# Designing a minibinder for a Croceicoccus response regulatory domain

The target is a response regulatory domain-containing protein from Croceicoccus.

Target sequence: MNEAAHRPVQVLVVDDEALVAFDIADQCEAAGYEVIGPALTLNQGLELVAQHTPSLALLDINIRNELVWPLARVLRERSVPTVFISANCRHAEIDNEFTAAACLDKPINWDQVMQTVAPLLGLPYAAD

Starting binder: PDYYLELYRAYRPKFKELAKRFDKLPPYFSYSSIKDPEDKKDFKMYAFYKYTLKPYIERLLAQ

Every structure and binding outcome here is a computer prediction, not a measurement.

## The binder's loop and second helix

Q: Round 1 makes Y31F. The binder's loop residue Tyr31 lies against target Phe22, Ala25, Glu29 and Pro38, and hydrogen-bonds to Asp26. What happens without its hydroxyl?

A: Predicted affinity is essentially unchanged, and the baseline keeps tyrosine. Phe31 loses the Asp26 bond but retains the packing and a backbone bond to target Gly37, suggesting that the ring matters more than the hydroxyl.

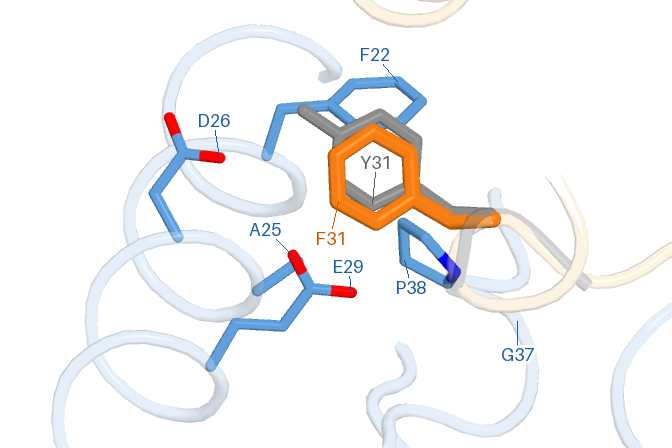
Y31F beside target Phe22, Ala25, Asp26, Glu29, Gly37 and Pro38, with the old side chain gray, the new one orange and target residues blue. Throughout, dashed lines are the polar contacts of just the one model drawn; the description keeps to bonds found in a majority of the models.

Q: Round 2 combines Y28F, F29Y and K40L. In the loop, Tyr28 rests on target Leu48 and Gln51, while Phe29 grazes Gly37 and Leu48. Lys40, in the second helix, forms a salt bridge with target Glu29. What follows?

A: The variant is predicted to bind more weakly and is dropped. It has no reliable placement on the target, and this round alone cannot separate the changes.

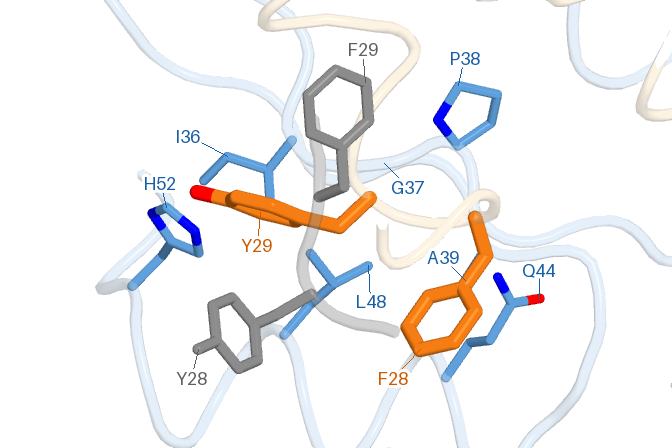
Y28F and F29Y, overlaid on the earlier pose, near target Gly37, Pro38, Leu48 and His52.

Q: Round 3 tries K40L alone. How does leucine compare with the lysine that pairs with target Glu29?

A: Predicted affinity falls, so Lys40 stays. The pose is uncertain, but leucine cannot form a salt bridge, which is the likely cost. This change could also account for round 2.

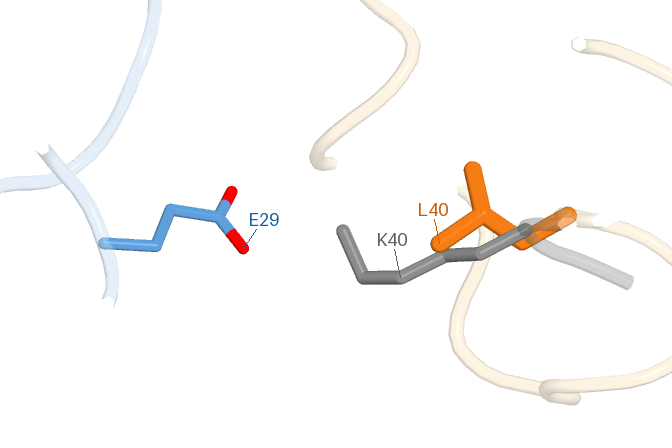
K40L beside target Glu29.

Q: Round 4 makes Y51H and T52A in the second helix. Tyr51 contacts target Leu40, Thr41 and Gln44, hydrogen-bonding to Gln44 and, through its backbone, to Arg64. Thr52 just reaches target Ala18. What do smaller side chains do?

A: The pair is expected to hurt and is not kept. No dependable pose emerges. Reduced packing is a plausible cause, though either change could be responsible.

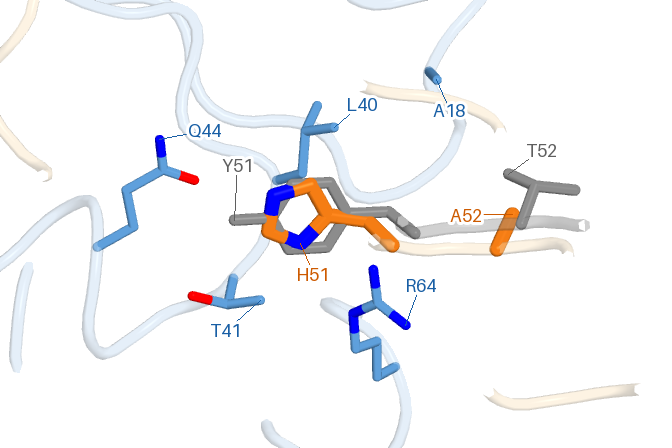
Y51H and T52A near target Ala18, Leu40, Thr41, Gln44 and Arg64.

Q: Round 5 brings S30K, K40N and P55D. Loop residue Ser30 hydrogen-bonds to the backbone of target Val35 and Gly37, Lys40 pairs with target Glu29, and helical Pro55 brushes target Arg64. What is the effect?

A: The predicted effect is strongly negative, with no trustworthy pose, and the baseline stands. Removing both the serine hydroxyl and the charge at position 40 may explain it, but the individual shares are unknown.

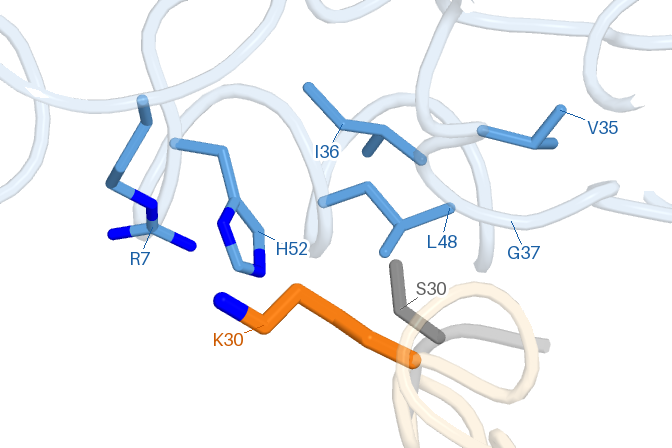
S30K, overlaid on the earlier pose, near target Val35, Ile36 and Gly37.

## Around target Phe22 and Asp26

Q: Round 6 pairs Y31K with Y51L, replacing the binder rings that lie against target Phe22 and Pro38 and against Leu40 and Gln44, respectively. How does it fare?

A: It is predicted to bind much more weakly and is discarded. Its position on the target is unresolved. Lysine and leucine probably cover less of these surfaces than flat aromatic rings do.

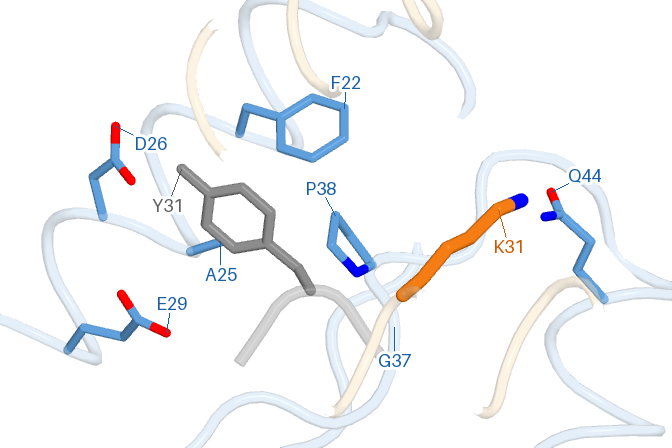
Y31K, overlaid on the earlier pose, near target Phe22, Ala25, Asp26, Glu29 and Pro38.

Q: Round 7 tests Y31D alone. What happens when aspartate replaces the ring between target Phe22, Ala25 and Pro38?

A: Predicted affinity falls sharply, so Tyr31 remains. No pose is well supported, but a short, negative side chain would give up packing and approach target Asp26 and Glu29. Since phenylalanine is tolerated, this site appears to favor a ring.

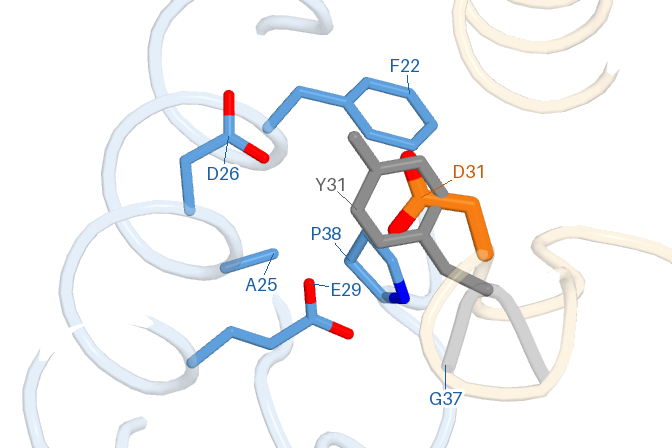
Y31D, overlaid on the earlier pose, near target Phe22, Asp26, Glu29 and Pro38.

Q: Round 8 makes K44Y. Lys44, in the binder's second helix, lies along target Phe22 and forms a salt bridge with Asp26. How does tyrosine compare?

A: The predicted effect is negative, and lysine is retained. The variant cannot be placed with confidence. Lysine probably suits this spot because its hydrocarbon stem covers the ring while its charged tip meets the acid.

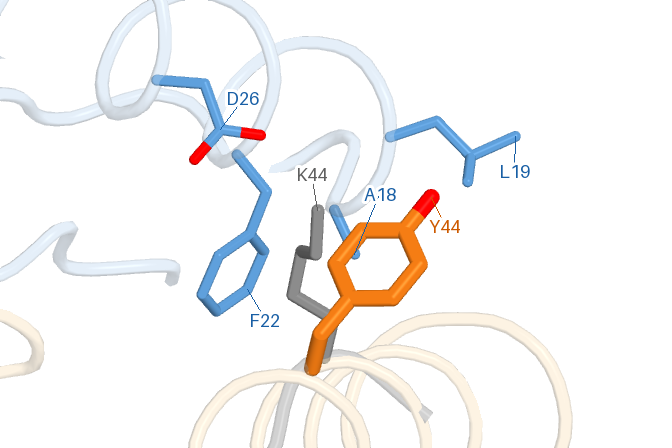
K44Y near target Ala18, Leu19, Phe22 and Asp26.

## Around target Pro38, Leu40 and Leu48

Q: Round 9 combines Y28S, A47M and T52Q. Tyr28 rests on target Leu48 and Gln51, helical Ala47 touches target Phe22, and Thr52 skims target Ala18. What results?

A: The design is predicted to bind more tightly and becomes the baseline. Ser28 contacts target Gln51 and His52, bonding to His52 through its own backbone. Met47 spans target Phe22 and Leu40, and Gln52 hydrogen-bonds to the backbone of target Ala18, although Tyr51 loses touch with target Thr41. The longer helix side chains may fill gaps, but no change is tested alone.

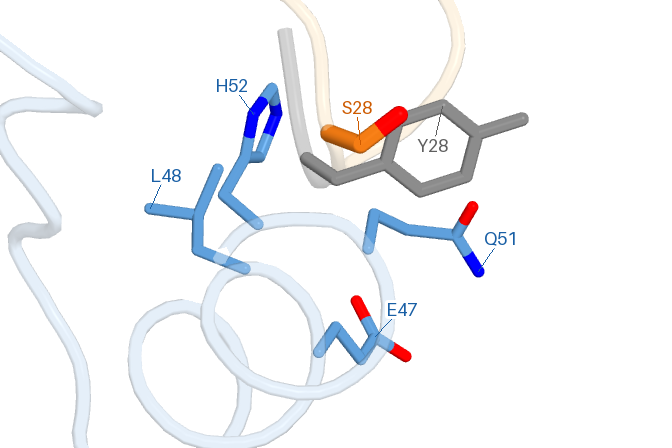
Y28S near target Glu47, Leu48, Gln51 and His52.

Q: Round 10 makes F29Y and I57V. Phe29 now only brushes target Gly37, and Ile57, in the second helix, has no lasting target contact. What is the outcome?

A: Predicted affinity rises, and both changes enter the baseline. Tyr29 settles against target Gly37, Pro38 and Leu48 and hydrogen-bonds to the Pro38 backbone. Binder Tyr31 and Ser32 gain backbone bonds to target Val35, while Val57 stays clear of the target. The added hydroxyl probably anchors the loop, though it is not isolated. In round 2, K40L may have masked any benefit.

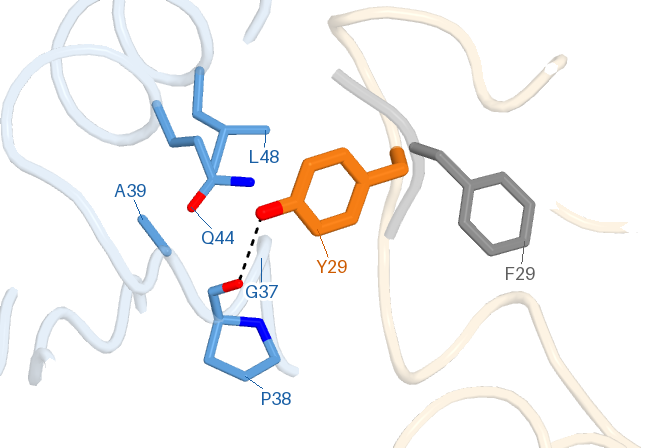
F29Y near target Gly37, Pro38, Ala39, Gln44 and Leu48.

Q: Round 11 tries Y4E and Y29I. Tyr4, in the first helix, makes no regular target contact, whereas Tyr29 covers target Gly37, Pro38 and Leu48. What follows?

A: The pair is expected to hurt and is set aside. Glu4 also stays off the target, Ile29 only grazes target Gly37, and Ser28 loses its packing against target His52. Isoleucine lacks both ring and hydroxyl, making position 29 the likelier cause.

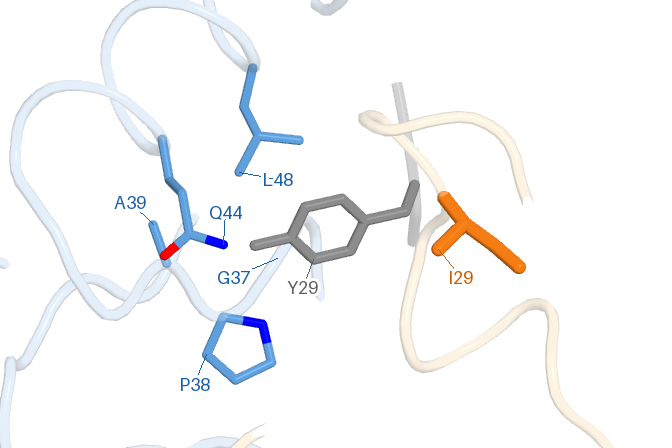
Y29I near target Gly37, Pro38, Ala39, Gln44 and Leu48.

Q: Round 12 introduces S28K, S30T and Y51H. Ser28 meets target Gln51 and His52, Ser30 bonds to the backbone of target Val35, and Tyr51 lies on target Leu40 and Gln44. How does the combination do?

A: It is predicted to bind far more weakly, leaving the baseline in place. Lys28 and His51 keep their predecessors' contacts, and His51 adds bonds to target Gln44 and Arg64. However, Thr30 trades the Val35 bond for contact with target Ile36, and Tyr29 loses its hold on target Gly37 and Pro38. Threonine's extra methyl may displace the loop, but the changes are not separated.

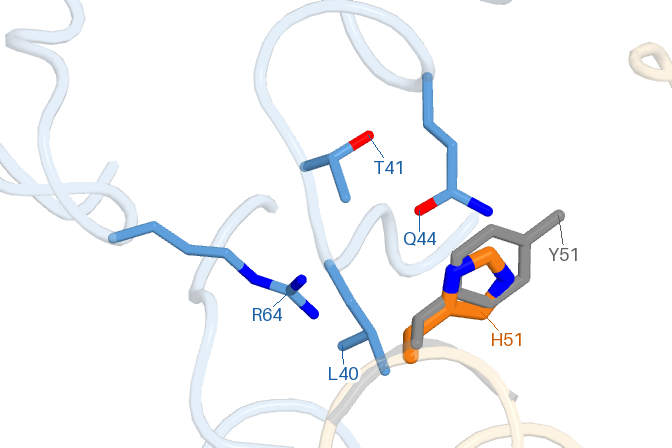
Y51H near target Leu40, Thr41, Gln44 and Arg64.

## The binder's scaffold and contact face

Q: Round 13 makes K16A. Lys16, in the first helix, has no persistent target contact. What does shortening it do?

A: Predicted affinity holds about level, and the baseline keeps lysine. Ala16 does not engage the target either, consistent with a position outside the interface.

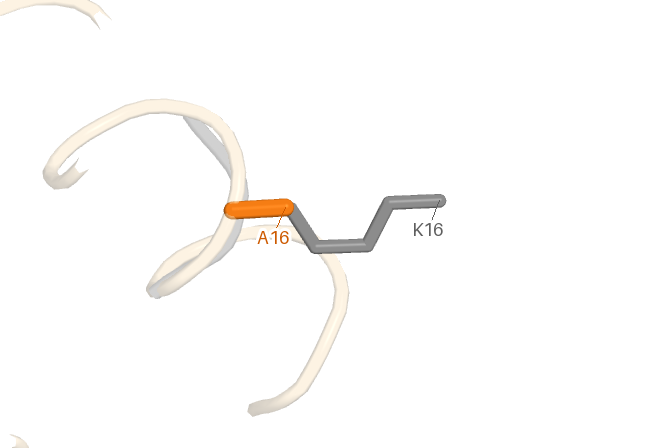
K16A, with no target residue close enough to draw.

Q: Round 14 makes K40D, reversing the charge that faces target Glu29. What happens?

A: The predicted effect is strongly negative, so Lys40 stays. The pose is unreliable, but repulsion between acids would be expected to replace the salt bridge. Every variant that removes this positive charge has lower predicted affinity.

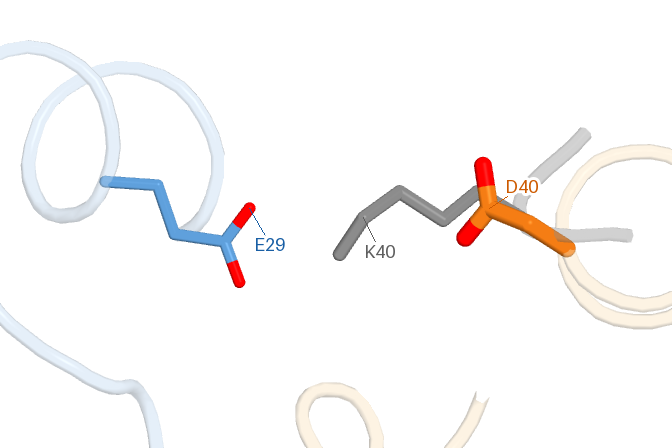
K40D beside target Glu29.

Q: Round 15 makes K24P. Lys24 sits in the binder's loop without a lasting target contact. What does proline do here?

A: Predicted affinity rises markedly, and this becomes the baseline. Pro24 makes no steady contact either, so its contacts do not explain the gain. Proline restricts backbone motion and may hold the loop in a shape that fits the target.

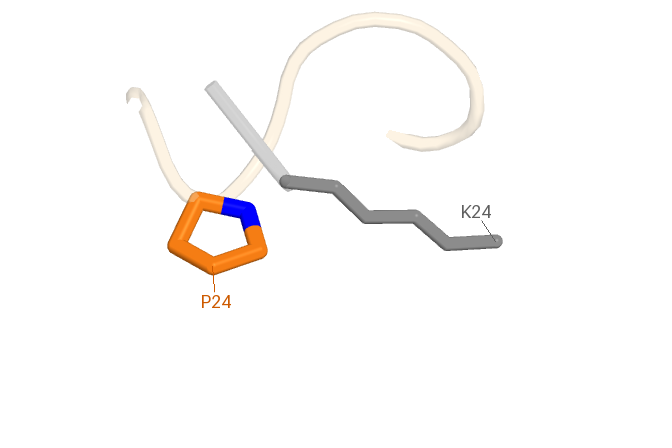
K24P, with no target residue close enough to draw.

Q: Round 16 combines P27F, Y29S and M47Y. Loop residue Pro27 skims target Glu47, Leu48 and Gln51. Tyr29 grips target Gly37, Pro38 and Leu48, and Met47 spans target Phe22 and Leu40. What is the net effect?

A: The variant is predicted to bind much more weakly and is dropped. Phe27 reaches target Ala39, Gln44 and Leu48, while Tyr47 keeps methionine's contacts and adds bonds to target Gln44 and the Pro38 backbone. Yet Ser29 loses contact altogether, and Ser30 and Tyr31 lose their bonds to target Val35. As in round 11, removing Tyr29 may loosen the loop, though the new rings could also displace it.

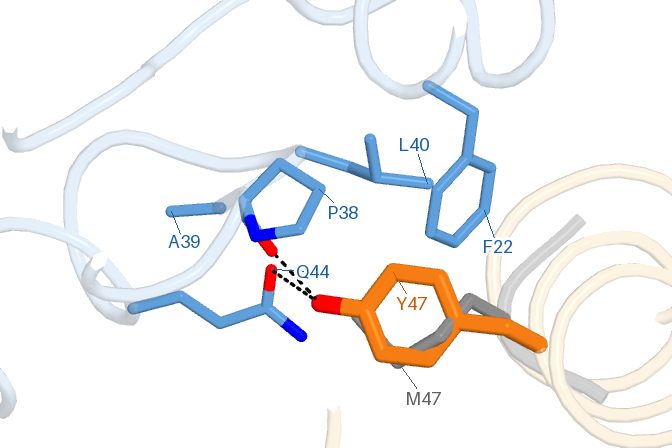
M47Y near target Phe22, Pro38, Ala39, Leu40 and Gln44.

## What this target wants

The best design comes from round 15. It carries K24P, Y28S, F29Y, A47M, T52Q and I57V, has a confidently modelled interface, and is predicted to bind far more tightly than the start.

Final binder: PDYYLELYRAYRPKFKELAKRFDPLPPSYSYSSIKDPEDKKDFKMYMFYKYQLKPYVERLLAQ

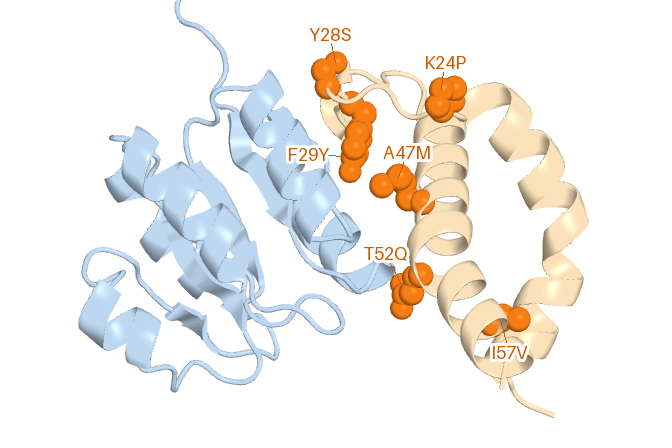
The final complex, with the target pale blue, the binder pale orange and side chains that differ from the start as orange spheres.

The predictions favor a binder loop that hydrogen-bonds along the target's backbone from Val35 to Pro38. It does best with tyrosine at 29, an aromatic ring at 31 and proline at 24, with Ser30 and Ser32 supplying further bonds.

On the second helix, they favor lysines at 40 and 44, facing target Glu29 and Asp26. Binder Phe43, Met47, Phe48 and Tyr51 cover target Phe22, Ala18 and Leu40. Ser28, Met47 and Gln52 are supported only as a group, and Tyr51 is only ever replaced alongside other changes.

The predictions argue against acids at binder positions 31 and 40, against giving up either salt bridge, and against combinations that pull the loop off the target's backbone, even when they add contacts elsewhere.